The starting design was a 64-residue helical minibinder that could not be placed with confidence anywhere on its target, bacterial peptide deformylase, the enzyme that removes the formyl group from the first methionine of new proteins.

Target sequence: MPKLLNIITHPNEILREKSVVIKKTDILKLEMKKLCEDMTLTMLEKDGVGLAAPQIGKNIRLAVVNTKSGPLHIFNPEIVKFSWTKEWGEEGCLSVPGVFGQVKRSKTIICNYTDKEGAPQSIEVSGLMARVFQHEIDHLDGILFIDKAKKIK

Starting binder sequence: MSEEEEEEAFEEVRRRVKEIKRRSGNVSLAQLEKFLREVLKELGLKDKYESAVRFLIRHGLWRF

All structures, and all verdicts on whether a mutation strengthened, weakened or maintained binding, came from computation rather than experiment. Each variant was made from, and compared with, the best design so far, called the template.

The first variant combined S28P, in the loop before helix 2, with F64M at the C-terminus, and was predicted to improve binding. The binder now took up a defined position, with P28 against target residues K68, S69 and G70. Its M64 nestled among the target's E91, R131, V132 and H135 and formed backbone hydrogen bonds with G92 and L94. A flexible methionine may fit this pocket better than a rigid ring, and proline may stiffen its loop, but neither mutation was tested alone. Both were carried forward.

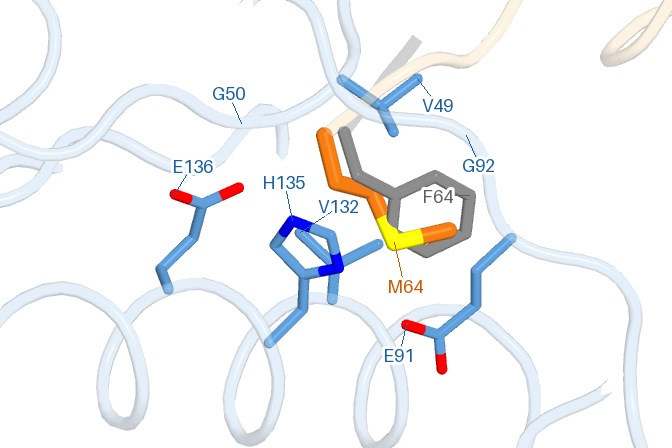
The F64M site, with the old side chain in gray, the new one in orange and target residues, including E91, V132 and H135, in blue. Each close-up shows one of several predicted models, with close polar atoms joined by dashes; the description keeps to bonds found in a majority of the models.

R58I, in helix 3, was expected to hurt binding. In the template, R58 formed a salt bridge with the target's E90 and lay against F100, although it also came near the like charge of K153. With isoleucine there, the binder could no longer be placed reliably, which suggested that the salt bridge was worth more than any repulsion cost.

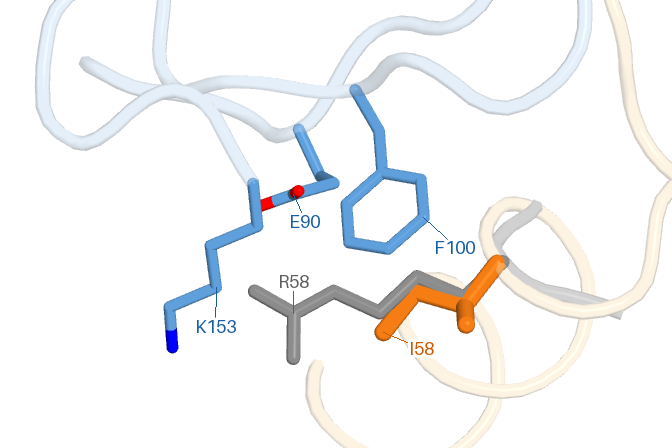
R58I beside target residues E90, F100 and K153.

R58M, at the same position, also gave a predicted loss, and the binding mode was again uncertain. Methionine is long and unbranched, so isoleucine's shape was unlikely to be the whole problem. Both replacements lacked a positive charge to pair with the target's E90, and arginine was retained.

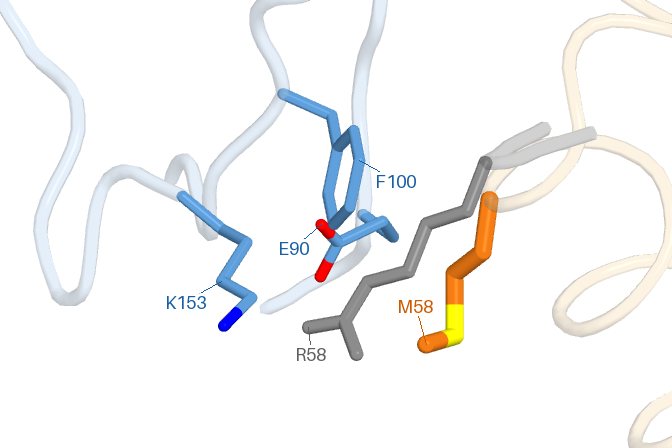
R58M beside target residues E90, F100 and K153.

One helical turn away, R54K was predicted to improve binding and entered the template. Both arginine and lysine rested against the target's E90, so the contacts did not explain the gain.

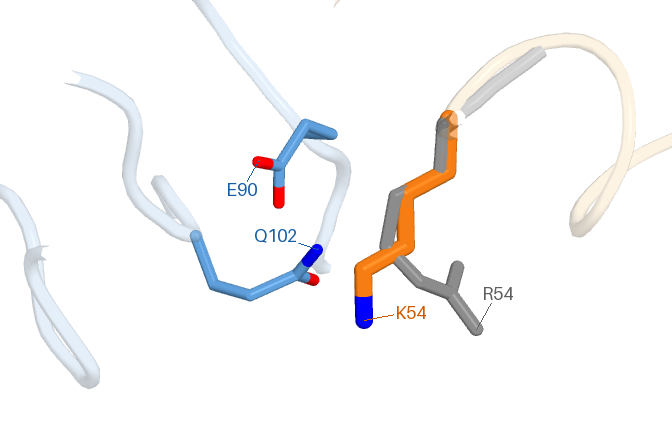
R54K with target residues E90 and Q102.

L61R, in the C-terminal loop, brought a large predicted loss and was discarded. The leucine had leaned on the target's D47, whereas the arginine variant had no dependable placement. Although a nearby aspartate might seem to invite a positive charge, this position appeared to favor compact, nonpolar packing.

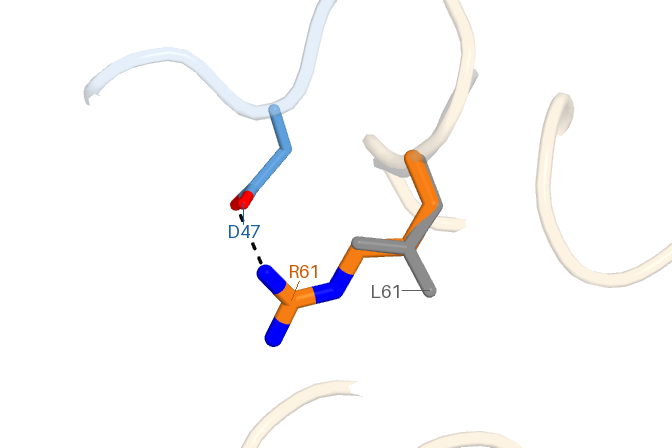
L61R next to target residue D47.

A30G, near the start of helix 2, was expected to help and was adopted. Alanine had pressed against the target's K68, while glycine only grazed T67 and K68. Elsewhere, binder R63 lost its contact with the target's F100. Glycine usually costs helix stability, but removing the methyl group may have eased the fit against this target loop.

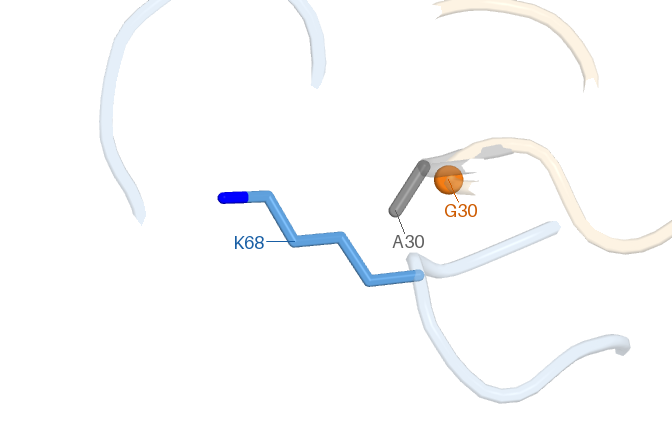
A30G next to target residue K68.

The neighboring mutation L29R was predicted to impair binding severely. L29 had hydrogen-bonded through its backbone to the target's N66 and T67, and packed against N66 and L128. Arginine left the binder without a well-defined position, plausibly because a long, charged side chain was ill suited to this partly hydrophobic surface. Leucine stayed.

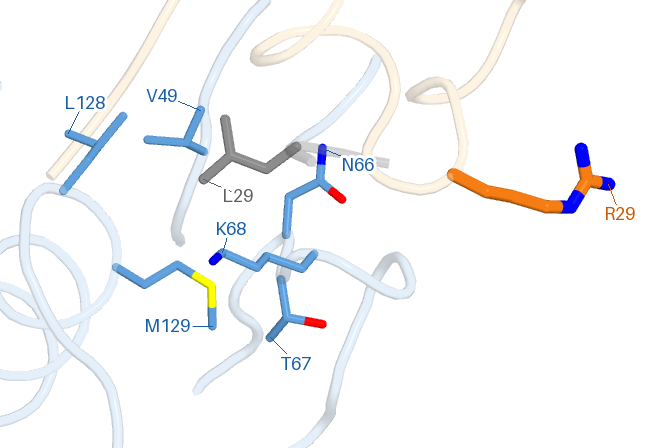
L29R, laid onto the earlier design's pose, among target residues including N66, T67, L128 and M129.

N26I, in the loop before helix 2, produced a predicted gain and was kept. Asparagine had touched the target's L44, and isoleucine reached P71 as well, consistent with a nonpolar side chain better matching a nonpolar patch. Changes further away may also have contributed: binder K18 gained a salt bridge with the target's D47, and binder R63 regained its contact with F100.

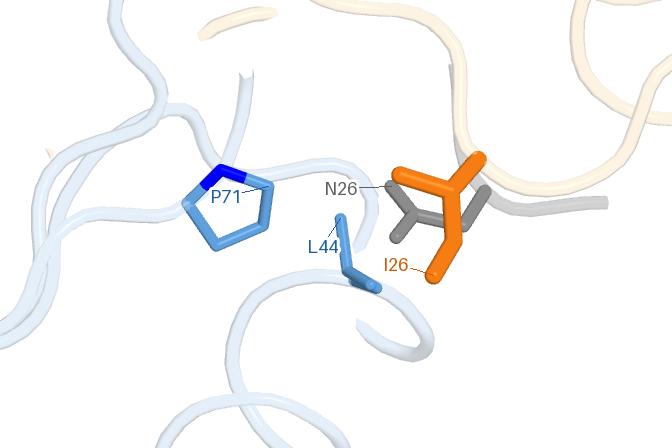
N26I with target residues L44 and P71.

R63L, in the C-terminal loop, left predicted binding essentially unchanged. Leucine preserved the backbone hydrogen bond to the target's V49 and the packing against G92 and L94. It gave up F100 but added a backbone bond to D47, while the backbone of binder M64 gained one to the target's Q55. These changes may have offset one another, and the template was not replaced.

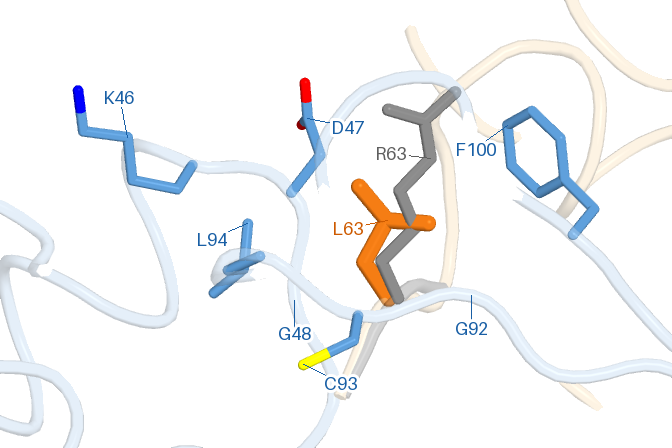
R63L among target residues including D47, G92, L94 and F100.

When R63L was paired with W62F, binding was predicted to improve, and both were carried forward. L63 and M64 showed the same changes as in the preceding variant. F62 kept tryptophan's backbone bond to the target's D47 and its packing against V49, but in this model did not reach L128. Since R63L alone had been neutral, the gain pointed to W62F, either by itself or in concert with the leucine. The smaller ring may have let the tail settle more comfortably.

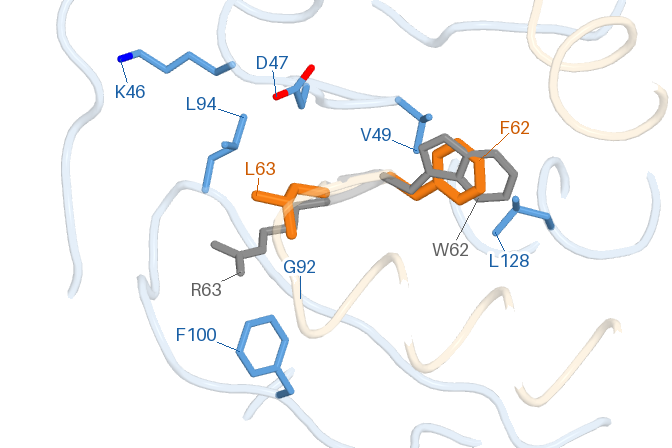
W62F and R63L with target residues including D47, V49, L94 and L128.

E33R, in helix 2, was expected to hurt and was set aside. Glutamate had lain against the target's L128, presumably through the nonpolar part of its side chain, whereas arginine found no lasting partner. A new backbone hydrogen bond between binder G30 and the target's K68 apparently did not compensate.

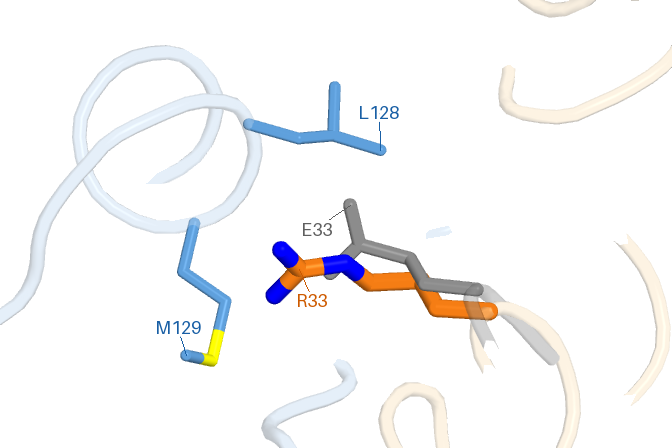
E33R with target residues L128 and M129.

In helix 1, E6I made no appreciable difference to predicted binding. Neither side chain engaged the target in any sustained way, as might be expected of a position outside the interface, and E6 remained.

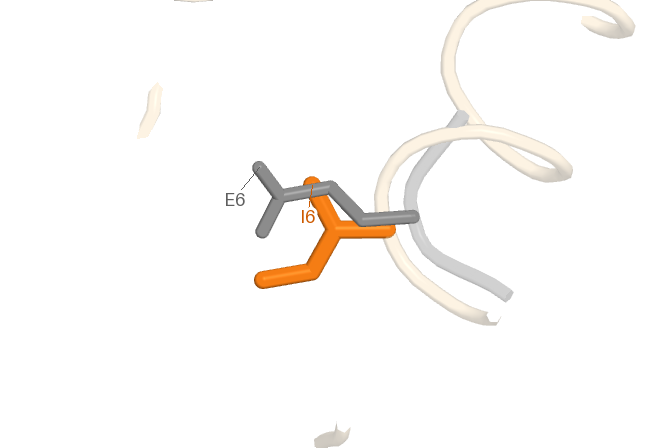
E6I, with no target residue close enough to be drawn.

G30I gave a predicted loss, so glycine was retained. Isoleucine packed against the target's K68, as binder P28 now did too, but binder L29 lost its packing against T67. Glycine had thus outperformed both alanine and isoleucine, suggesting that bulk here interfered with the seating of helix 2 even when it added contact.

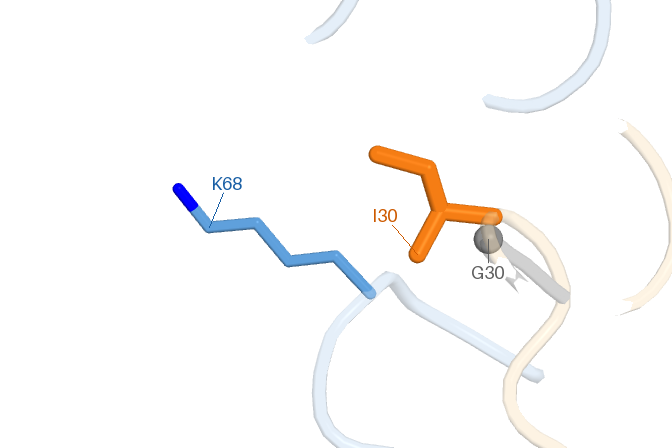
G30I next to target residue K68.

A variant combining the binder mutations V17L, L36T, K46P and K54A was predicted to improve binding and became the template. Positions 17 in helix 1, 36 in helix 2 and 46 in a loop had no persistent contact with the target before or after. A54 still touched the target's E90, showing that this contact needed no positive charge. The contacts did not account for the gain. An effect on the binder's own fold was possible, but no single mutation could be credited.

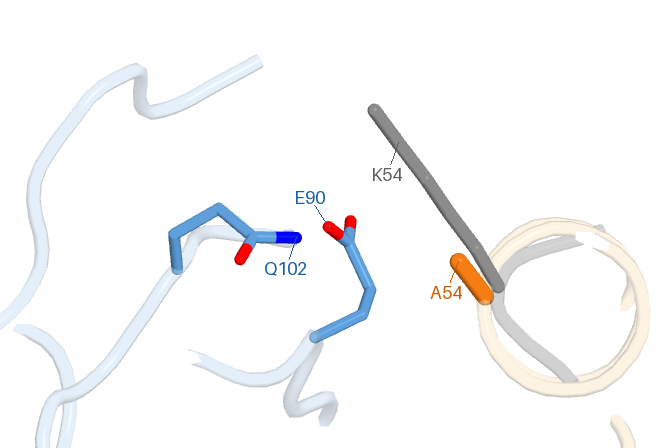
K54A with target residues E90 and Q102.

I26V was predicted to be neutral and was not adopted. Valine met the target's L44 and P71 just as isoleucine had, so either branched, nonpolar side chain seemed sufficient for this patch.

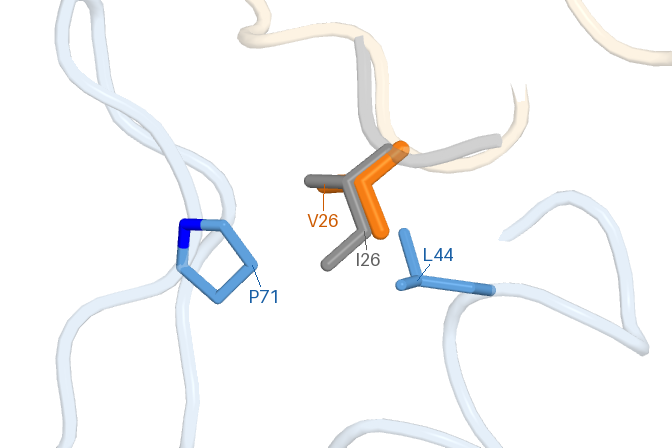
I26V with target residues L44 and P71.

Together, V27T, P28N, L29I and I57M were expected to hurt binding greatly. T27 kept the backbone bond to the target's N66, and M57 in helix 3 kept the contacts with E90, E91 and F100. However, N28 shifted from the target's S69 and G70 to N66, T67 and K68, hydrogen-bonding to the K68 backbone. I29 lost the target's T67, bonded to the backbone of N66 and reached V49 and V132. Binder K21 gained a hydrogen bond to the backbone of the target's L44, but I26 came away from L44 and P71, and R58 no longer packed against E90. The loop appeared to have rearranged at the expense of established contacts, although the mutations responsible could not be singled out. None was kept.

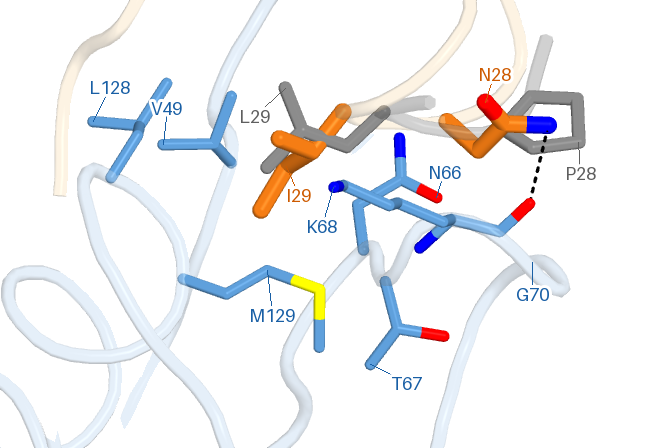
L29I and P28N among target residues including V49, N66, T67, K68 and L128.

L29E with L63M led to a large predicted loss, leaving the template unchanged. E29 still met the target's N66, T67 and M129, but lost L128 and the backbone bond to N66. Binder E33 also left L128, forming a salt bridge with K68. Meanwhile, M63 added a backbone bond to the target's G50 and contacts with C93 and F100. Given the earlier result with arginine, a charge at position 29 was the likelier cause, though this variant did not isolate it.

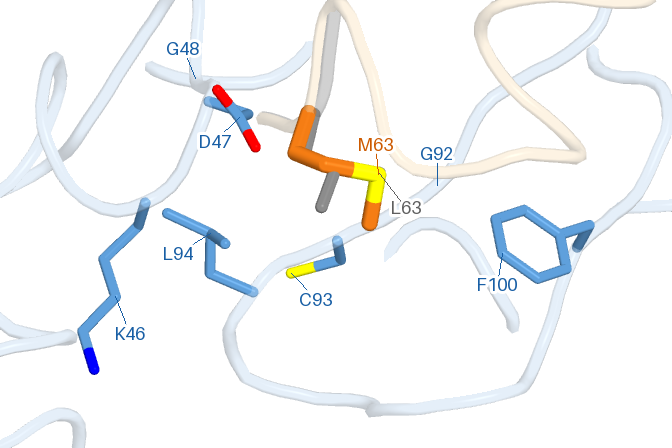
L63M among target residues including D47, G92, C93, L94 and F100.

E33R, tried again on the newer template, was once more predicted to impair binding and was rejected. Glutamate's contact with the target's L128 gave way to a glancing touch on M129. The same outcome in two backgrounds supported the inference that packing against L128 from this position was useful.

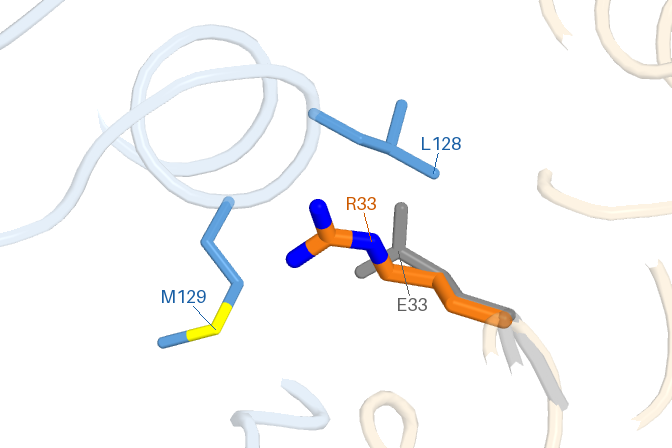
E33R beside target residues L128 and M129.

The best design overall was therefore the variant that introduced V17L, L36T, K46P and K54A, on top of the inherited N26I, S28P, A30G, W62F, R63L and F64M. It was predicted to bind far better than the starting design, and its interface was modelled with confidence.

Final binder sequence: MSEEEEEEAFEEVRRRLKEIKRRSGIVPLGQLEKFTREVLKELGLPDKYESAVAFLIRHGLFLM

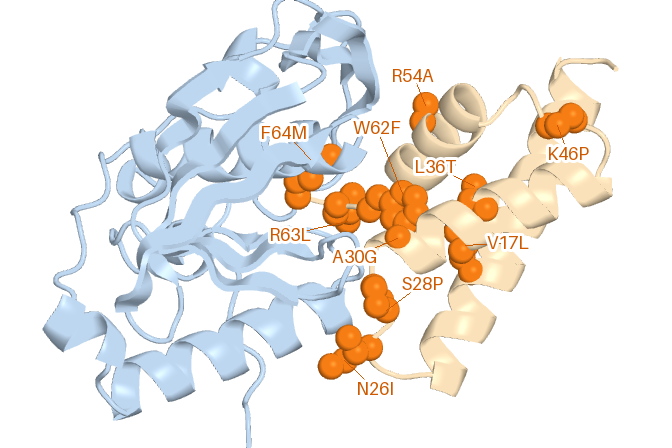
The whole final complex, with the target in pale blue, the binder in pale orange and the side chains that differ from the start as orange spheres.

Taken together, the predictions favored a binder that held this target through three regions. The first was a nonpolar C-terminal tail whose backbone hydrogen-bonded to the target's D47, V49, Q55, G92 and L94. The preferred tail had leucine at 61, phenylalanine at 62 and methionine at 64, the methionine reaching V132 and H135 of the target, while position 63 accepted leucine or arginine. Nearby, binder K21 formed a salt bridge with the target's D47.

The second region ran from position 26 into helix 2. Here the predictions favored isoleucine or valine at 26 for the target's L44 and P71, leucine at 29 for L128 and M129, glycine at 30 and glutamate at 33, with the best design also carrying proline at 28. The third was helix 3, where I57 and R58 met the target's E90 and F100. Arginine was preferred at 58, whereas alanine could serve at 54. The changes to avoid, by these predictions, were a charge at 29, arginine at 33 or 61, bulk at 30, a nonpolar replacement for R58 and, less certainly, remodelling positions 27 to 29 all at once.